# Reading a Nanobody Interface on a PhoU Domain

One arginine gives this site its character: a positive charge at the edge of a helical surface made mostly of greasy side chains, with a histidine among them. The target is a bacterial PhoU domain-containing protein, from a family linked to the control of phosphate uptake. The binder is a nanobody, a single antibody domain that reaches its target mainly through three loops, CDR1, CDR2 and CDR3. Everything here is computed, poses and outcomes alike: a structure prediction model's own judgement of the interface settles each verdict, and no laboratory assay does.

Target sequence: MKAQYEERMQADLNEVRRKFQKVAVLVEDQVRDTVQALIGWDKDLANKVILGDRQVNRRIKQIDYLCHAFIIRHAPSAGHLRFASAVLRLNVALERIGDYAGTIGREVLQLTVPPRKVSLVISK

Starting nanobody: QVQLQESGGGLVQAGGSLRLSCAASGSIPSMKFVGWYRQAPGKQREFVAISIYGPPDYAGSVKGRFTISRDNAKNTVYLQMNSLEPEDTAVYYCNVFDDGKLYWGQGTQVTVSA

This is the structural model for those sequences.
Amino acid sequence: MKAQYEERMQADLNEVRRKFQKVAVLVEDQVRDTVQALIGWDKDLANKVILGDRQVNRRIKQIDYLCHAFIIRHAPSAGHLRFASAVLRLNVALERIGDYAGTIGREVLQLTVPPRKVSLVISK
Amino acid sequence: QVQLQESGGGLVQAGGSLRLSCAASGSIPSMKFVGWYRQAPGKQREFVAISIYGPPDYAGSVKGRFTISRDNAKNTVYLQMNSLEPEDTAVYYCNVFDDGKLYWGQGTQVTVSA
Repeated sequence: MKAQYEERMQADLNEVRRKFQKVAVLVEDQVRDTVQALIGWDKDLANKVILGDRQVNRRIKQIDYLCHAFIIRHAPSAGHLRFASAVLRLNVALERIGDYAGTIGREVLQLTVPPRKVSLVISK
Repeated sequence: QVQLQESGGGLVQAGGSLRLSCAASGSIPSMKFVGWYRQAPGKQREFVAISIYGPPDYAGSVKGRFTISRDNAKNTVYLQMNSLEPEDTAVYYCNVFDDGKLYWGQGTQVTVSA
């Protein structure tokens, strides 16, 4: 098979993988920071989490584009199509996790008493 | 079943123009993520144009001569082909990706005579 076509397809696939791995790390950091902001009633960290949601959303939009471009440009085999489709589905989950982190960050800013005493009310 | 159908192919002299159409029937997939491919006899199928978000992307051999567009009201995608050359002779296919599935049309023949 033509080496240049295979190289371009693999390069596009690797870019999707690389960018997806980066956003997954960002979401993990967002979750960790959210828990720390809540437990510690750390409003500065809560603001960082809120701002970070914008970065996550921007990266998810970029990955969404790259997956669709990969699928249409290369018309990949069933295996690569399943991978790109799985990334698209995981992107939805990651966006939702980021949105929850941002929402919790905003709730931390609204708290007027230490979280330890209000945790049962919040979890309701 | 959903099917894509290309139309607008035919015989044209070098330097001429054709406009290909790609339409879906039935319970129509979204025509948001679309592409055009071509395959000449004895050659591998090659990418021609894609439209995803923002500006379309084209194969180098057709850039400046071909334009992909769509009519959302008609749920139809077009490929305007100008300044046609004999090496553009091929069967042209459209594809669409929607809801995890990649749909293909049956193809339309374009023949460019010298």

Residues are numbered sequentially along each chain, not by an antibody scheme. The arginine is the target's Arg73, and the binder's Asp57, in CDR2, forms a salt bridge with it. Nearby, Phe33 (CDR1) and Ile50 (CDR2) pack on the target's Ile72, and Phe33 also meets His68. Ile52 (CDR2) covers Tyr65, His68 and Ala69, while Tyr53 hydrogen-bonds to Asp64. In CDR3, Phe97 sits among His68, Ile71, Ile72, Leu81 and Leu88, and Leu102 rests on Ala75. The framework adds Tyr37, Phe47 and Trp104.

Each round makes two replacements at once in the running best, so a result belongs to the pair unless another round separates them.

## CDR1 and CDR2 across the helix

What happens when Phe33Leu in CDR1 is combined with Ile52Arg in CDR2? The pair is computed to be strongly unfavorable, and the running best stays as it was. Phe33 had packed on His68 and Ile72, and Ile52 on Tyr65, His68 and Ala69; the variant's pose is too uncertain to show what replaces those contacts. A likely factor is the arginine, which puts a charge where a greasy side chain had been.

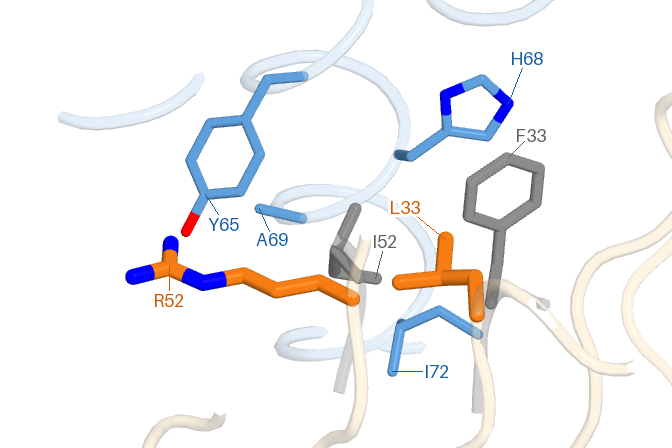
Close-up of Ile52Arg and Phe33Leu laid onto the earlier design's pose, with old side chains gray, new ones orange, and target residues Tyr65, His68, Ala69 and Ile72 blue. The close-ups each come from a single predicted structure, whose polar contacts are dashed; the description keeps to bonds found in a majority of the models.

Can CDR1 take Val34Gln while CDR2 takes Asp57Pro? Together they are expected to hurt, so neither is kept. Val34 only grazes Ile72 beforehand, whereas Asp57 holds the salt bridge to Arg73. No dependable new contacts can be read. Proline cannot carry the negative charge that pairs with Arg73, which may be part of the cost.

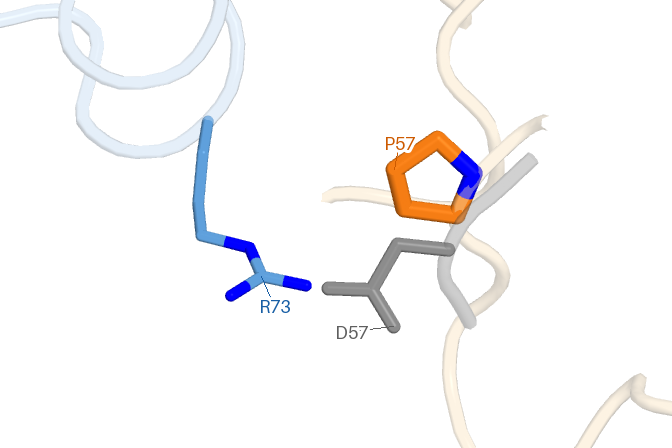
Close-up of Asp57Pro beside target residue Arg73.

## CDR2 and CDR3 from Ile72 to Ala75

How does the center of the interface respond to Ile50Trp in CDR2 and Asn95Ile in CDR3? This combination is computed to be unfavorable, and the running best is unchanged. Before the replacements, Ile50 packs on Ile72 and Asn95 lightly touches the same residue. Where the new side chains would settle is unclear. Tryptophan is much bulkier than isoleucine, so crowding is a plausible reason.

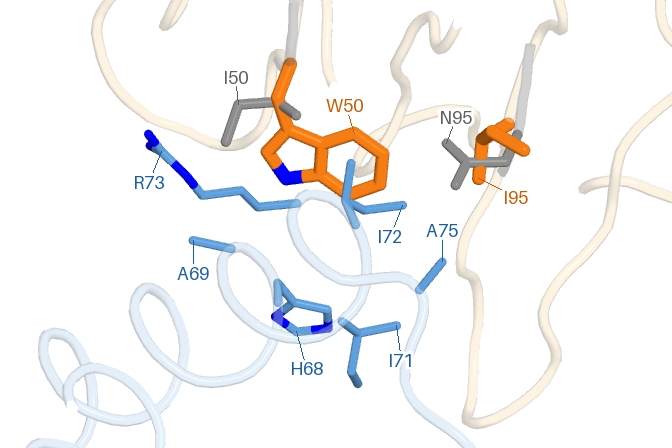
Close-up of Ile50Trp and Asn95Ile laid onto the earlier design's pose, near target residues His68, Ala69, Ile71, Ile72, Arg73 and Ala75.

What if both ends of the site are trimmed, with Asp57Gly in CDR2 and Leu102Val in CDR3? The model expects this to hurt, and both replacements are dropped. Asp57 had been paired with Arg73, and Leu102 had packed on Ala75; the altered interface is not predicted firmly enough to compare. Glycine has no side chain to offer Arg73, which may contribute, but the smaller valine could matter too.

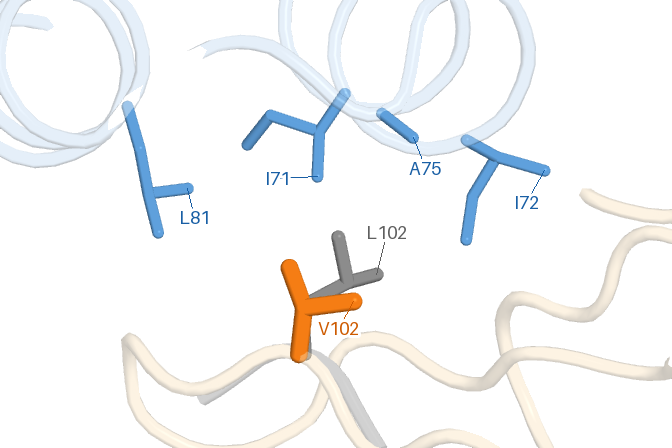
Close-up of Leu102Val near target residues Ile71, Ile72, Ala75 and Leu81.

## CDR1 and its neighbors at His68 and Ile72

Does it matter if Phe33Val in CDR1 arrives with Tyr53Asn in CDR2? The pair is computed to be about neutral, and the running best stays in place. Val33 still packs on His68 and Ile72, as Phe33 did. Asn53 loses the hydrogen bond to Asp64 and only brushes Tyr65, while the binder's Tyr37 newly packs on Ile72. That added greasy contact may balance what position 53 gives up.

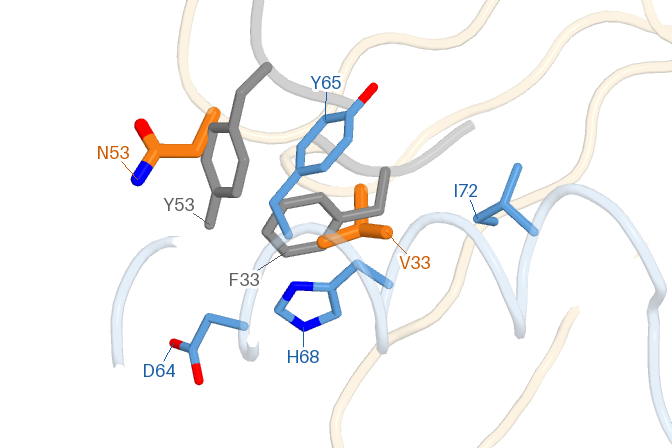
Close-up of Phe33Val and Tyr53Asn near target residues Asp64, Tyr65, His68 and Ile72.

And if Phe33Ile in CDR1 is paired with Asn95Tyr in CDR3? This is expected to hurt badly, so the running best remains. Phe33 had been packed on His68 and Ile72, with Asn95 lightly against Ile72; the prediction gives no trustworthy replacement contacts. Tyrosine is far larger than asparagine, and a lack of room for it is one possible cause.

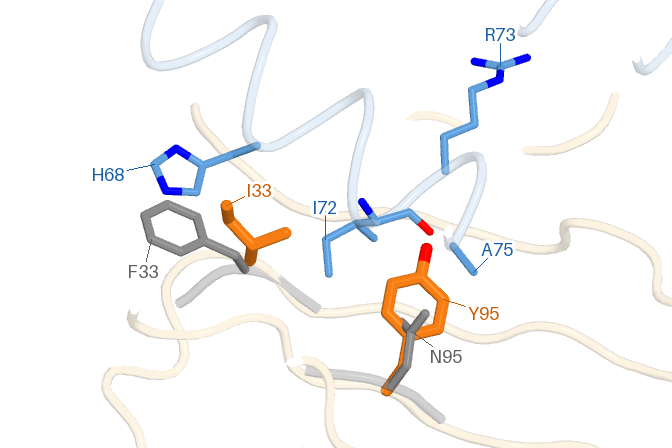
Close-up of Phe33Ile and Asn95Tyr laid onto the earlier design's pose, near target residues His68, Ile72, Arg73 and Ala75.

What do Phe33Val in CDR1 and Ile50Ser in CDR2 do as a pair? They are computed to be strongly favorable, and the design carrying both becomes the running best. Val33 keeps the contacts with His68 and Ile72, while Ser50 merely grazes Ile72, where Ile50 had packed. Around them, Tyr53 now packs on His68 and Asn95 on Ile72. The smaller side chains may let these neighbors settle closer, though the round cannot divide the credit.

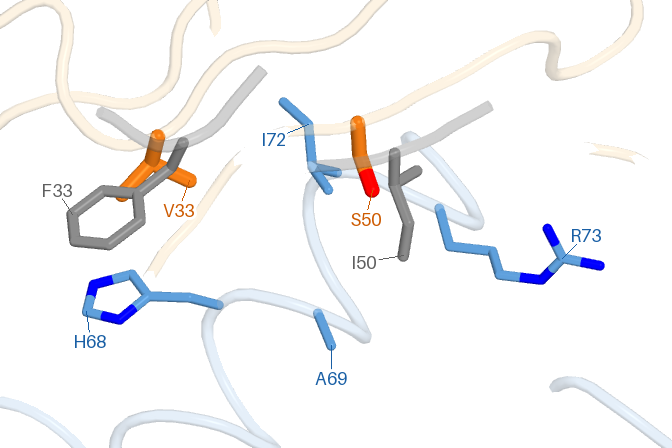
Close-up of Phe33Val and Ile50Ser near target residues His68, Ala69, Ile72 and Arg73.

## CDR2 and CDR3 from Tyr65 to Leu88

With Val33 and Ser50 in place, how do Asp57Glu in CDR2 and Phe97Met in CDR3 fare? Together they are computed to be strongly unfavorable, and neither is carried forward. Asp57 holds its salt bridge to Arg73, and Phe97 packs on His68, Ile71, Leu81 and Leu88, but the variant's own contacts cannot be trusted. Glutamate keeps the negative charge; methionine is greasy but has no aromatic ring, and that loss may weigh heavily.

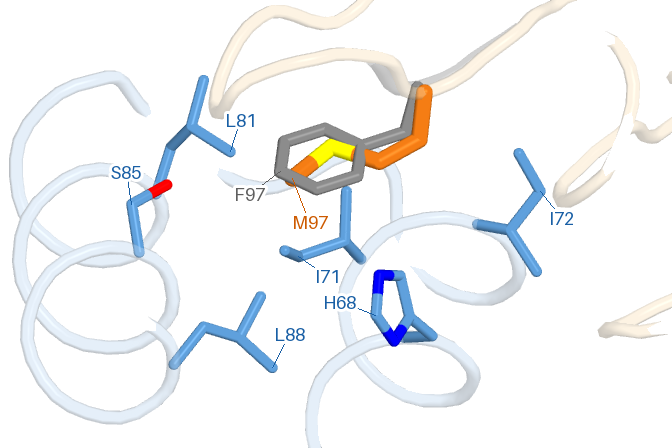
Close-up of Phe97Met near target residues His68, Ile71, Ile72, Leu81, Ser85 and Leu88.

What follows from Pro55Phe in CDR2 together with Phe97Tyr in CDR3? This pair is expected to help, and both replacements join the running best. Pro55 had no steady contact, and Phe55 only skims Tyr65. Tyr97 keeps every contact Phe97 had and adds a hydrogen bond to Ser85. Elsewhere, Tyr37 gains packing on Ile72 and Ile52 loses it. Tyrosine's mix of ring and polar hydroxyl probably suits this spot, but a share for Phe55 cannot be excluded.

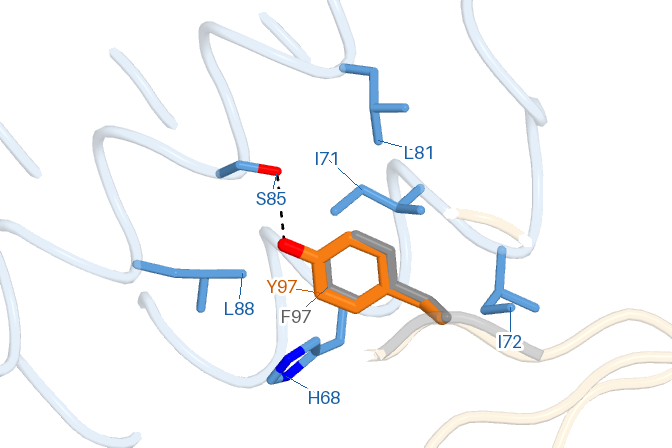
Close-up of Phe97Tyr near target residues His68, Ile71, Ile72, Leu81, Ser85 and Leu88.

Can CDR2 accommodate Ile52Leu and Asp57Phe at once? The double change is computed to be strongly unfavorable, leaving the running best intact. Ile52 covers Tyr65, His68 and Ala69 beforehand, and Asp57 pairs with Arg73; afterwards the pose is too doubtful to interpret. Leucine is a close relative of isoleucine, whereas phenylalanine has no charge to offer Arg73, so the second replacement is the more likely suspect.

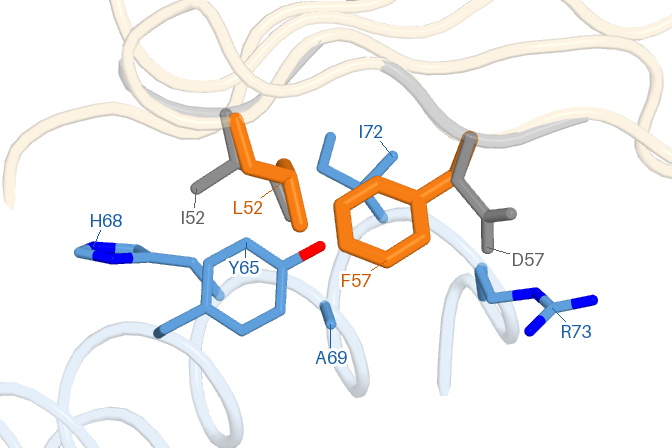
Close-up of Ile52Leu and Asp57Phe laid onto the earlier design's pose, near target residues Tyr65, His68, Ala69, Ile72 and Arg73.

What becomes of CDR3 with Tyr97Ser and Leu102Lys? These replacements are expected to hurt badly, and the running best stands. Tyr97 had packed on His68, Ile71, Leu81 and Leu88 and bonded to Ser85, while Leu102 had packed on Ala75. No reliable picture of the new contacts emerges. Both changes swap a greasy surface for a more polar one, a poor match for such neighbors.

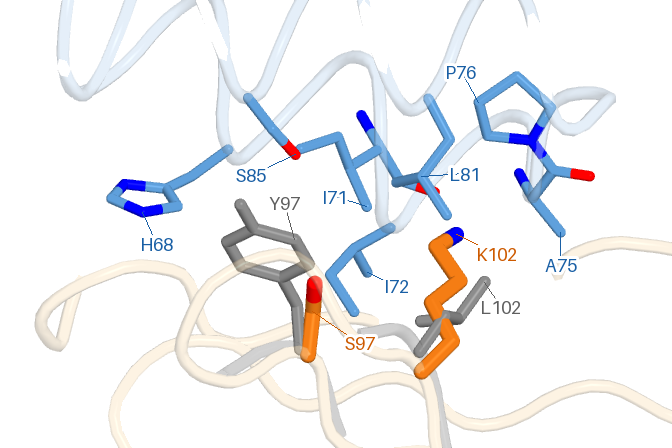
Close-up of Tyr97Ser and Leu102Lys laid onto the earlier design's pose, near target residues His68, Ile71, Ile72, Ala75, Pro76, Leu81 and Ser85.

## CDR1 and CDR2 at the Tyr65 end

How does the interface take Val34Ile in CDR1 with Ile52Gln in CDR2? The combination is computed to be unfavorable, so the running best is kept. Ile34 grazes Ile72 just as Val34 did. Gln52 still packs on Tyr65 and His68 but loses Ala69, even as Ser50 gains packing on Ile72. Glutamine's polar side chain is probably less at home here than isoleucine.

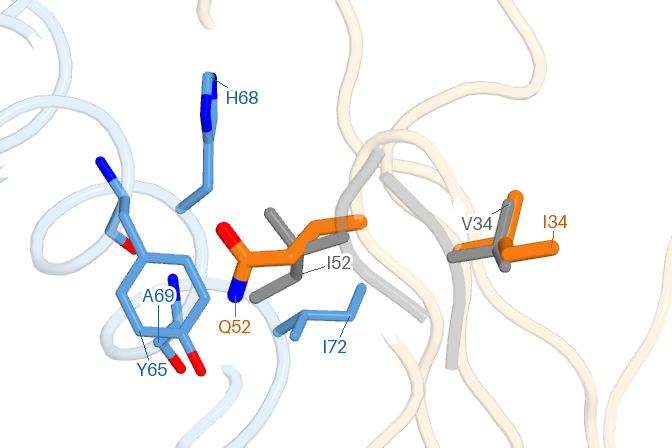
Close-up of Ile52Gln and Val34Ile near target residues Tyr65, His68, Ala69 and Ile72.

Do Ile52Met and Tyr53Thr, side by side in CDR2, change the picture? They are expected to hurt, and both are set aside. Met52 retains Tyr65, His68 and Ala69 and even adds Ile72, while Thr53 loses Tyr53's packing on His68. Tyr37 also gains Ala75, and Ser50 gains Ile72. Threonine's missing ring may matter, but the contacts, more gained than lost, do not fully explain the result.

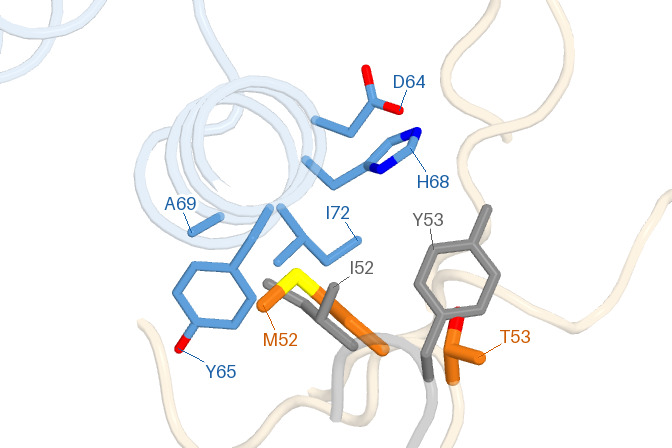
Close-up of Ile52Met and Tyr53Thr near target residues Asp64, Tyr65, His68, Ala69 and Ile72.

## Arg73 and the patch from Ile71 to Leu88

What is the effect of Asp57Trp in CDR2 alongside Tyr97Gln in CDR3? The pair is computed to be strongly unfavorable, and the running best does not change. It puts at stake the salt bridge to Arg73, along with Tyr97's packing on His68, Ile71, Leu81 and Leu88 and its bond to Ser85. The variant's arrangement is too uncertain to say what survives. Glutamine can hydrogen-bond but has no ring, a likely weakness among greasy residues.

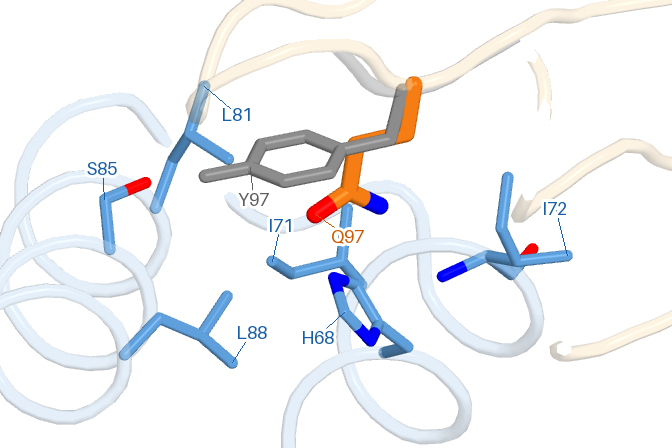
Close-up of Tyr97Gln laid onto the earlier design's pose, near target residues His68, Ile71, Ile72, Leu81, Ser85 and Leu88.

Could Asp57Thr in CDR2 and Asn95Gly in CDR3 be exchanged freely? The model calls the pair roughly neutral, and the running best is retained. Thr57 gives up the salt bridge to Arg73 and only touches Tyr65, while Gly95 grazes Ile72 as Asn95 did. Tyr37 loses its hydrogen bond to the backbone of Arg73, but Leu102 gains packing on Ile71 and Leu81. Those greasy gains may offset the lost charge pairing.

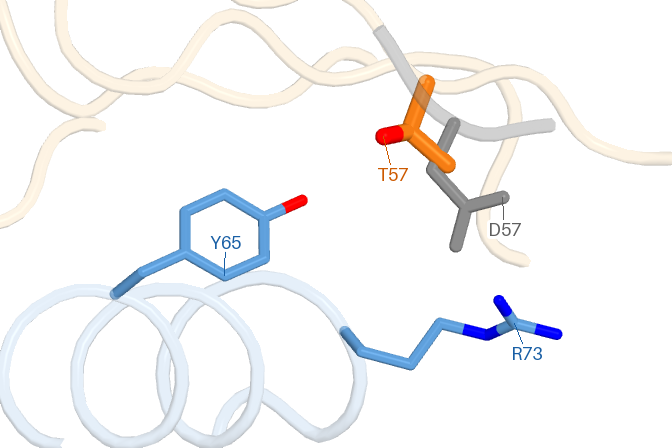
Close-up of Asp57Thr near target residues Tyr65 and Arg73.

Can an aromatic side chain move along CDR3, with Tyr97Val and Leu102Tyr together? This is computed to be strongly unfavorable, and neither replacement is adopted. Val97 packs only on Ile71 and Ile72, losing His68, Leu81, Leu88 and the bond to Ser85. Tyr102 packs on Ile71, Ala75 and Leu81 and hydrogen-bonds to the backbone of Ile71, while Tyr53 regains Asp64 and Phe47 gains Ile72. Tyr37 loses its bond to the backbone of Arg73, and Trp104 loses Ala75. The ring at 102 apparently does not make up for the one missing at 97.

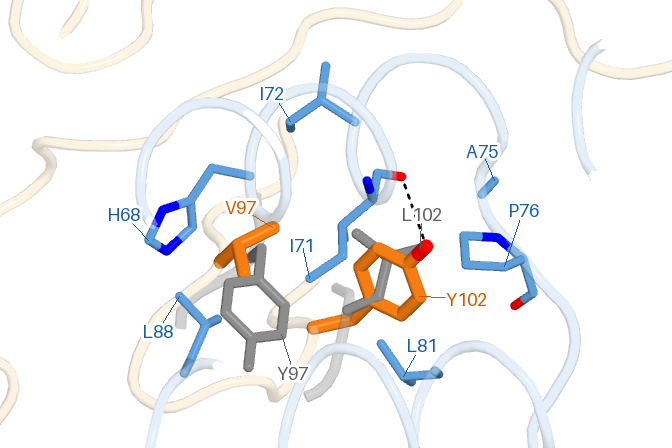
Close-up of Tyr97Val and Leu102Tyr near target residues His68, Ile71, Ile72, Ala75, Pro76, Leu81 and Leu88.

## The assembled interface

The overall best is the design with Val33, Ser50, Phe55 and Tyr97. It is predicted to be far better than the start, although its modelled interface earns only moderate confidence.

Best nanobody: QVQLQESGGGLVQAGGSLRLSCAASGSIPSMKVVGWYRQAPGKQREFVASSIYGFPDYAGSVKGRFTISRDNAKNTVYLQMNSLEPEDTAVYYCNVYDDGKLYWGQGTQVTVSA

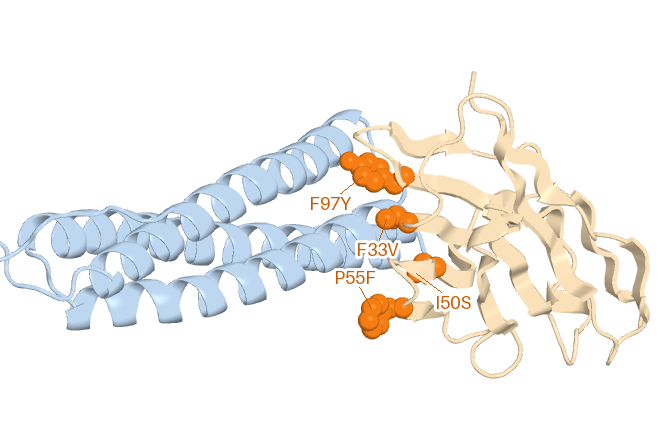
The whole final complex, with the target pale blue, the binder pale orange, and the side chains that differ from the start shown as orange spheres.

## What this target wants from a binder

The predictions favor an aromatic side chain at position 97, ideally tyrosine, which fills the patch of His68, Ile71, Leu81 and Leu88 and also reaches Ser85. Methionine, serine, glutamine and valine there all appear in strongly unfavorable pairs.

At 33, valine is enough to cover His68 and Ile72. Serine at 50 belongs to the most helpful pair, while tryptophan there sits in an unfavorable one. Position 95 seems to tolerate glycine; isoleucine and tyrosine appear only in losing pairs.

Isoleucine remains the best supported choice at 52, against Tyr65, His68 and Ala69, and arginine looks like a poor idea. Leucine at 102 suits Ala75, and none of its replacements is adopted. Tyrosine at 53 is worth keeping, though the evidence is mixed.

Aspartate at 57 answers Arg73 with the opposite charge and is the sensible default. Threonine's neutral round suggests that the salt bridge is not indispensable, yet proline, glycine, glutamate, phenylalanine and tryptophan all come in unfavorable pairs. Since the replacements travel in twos, most of these lessons are leanings, not proofs.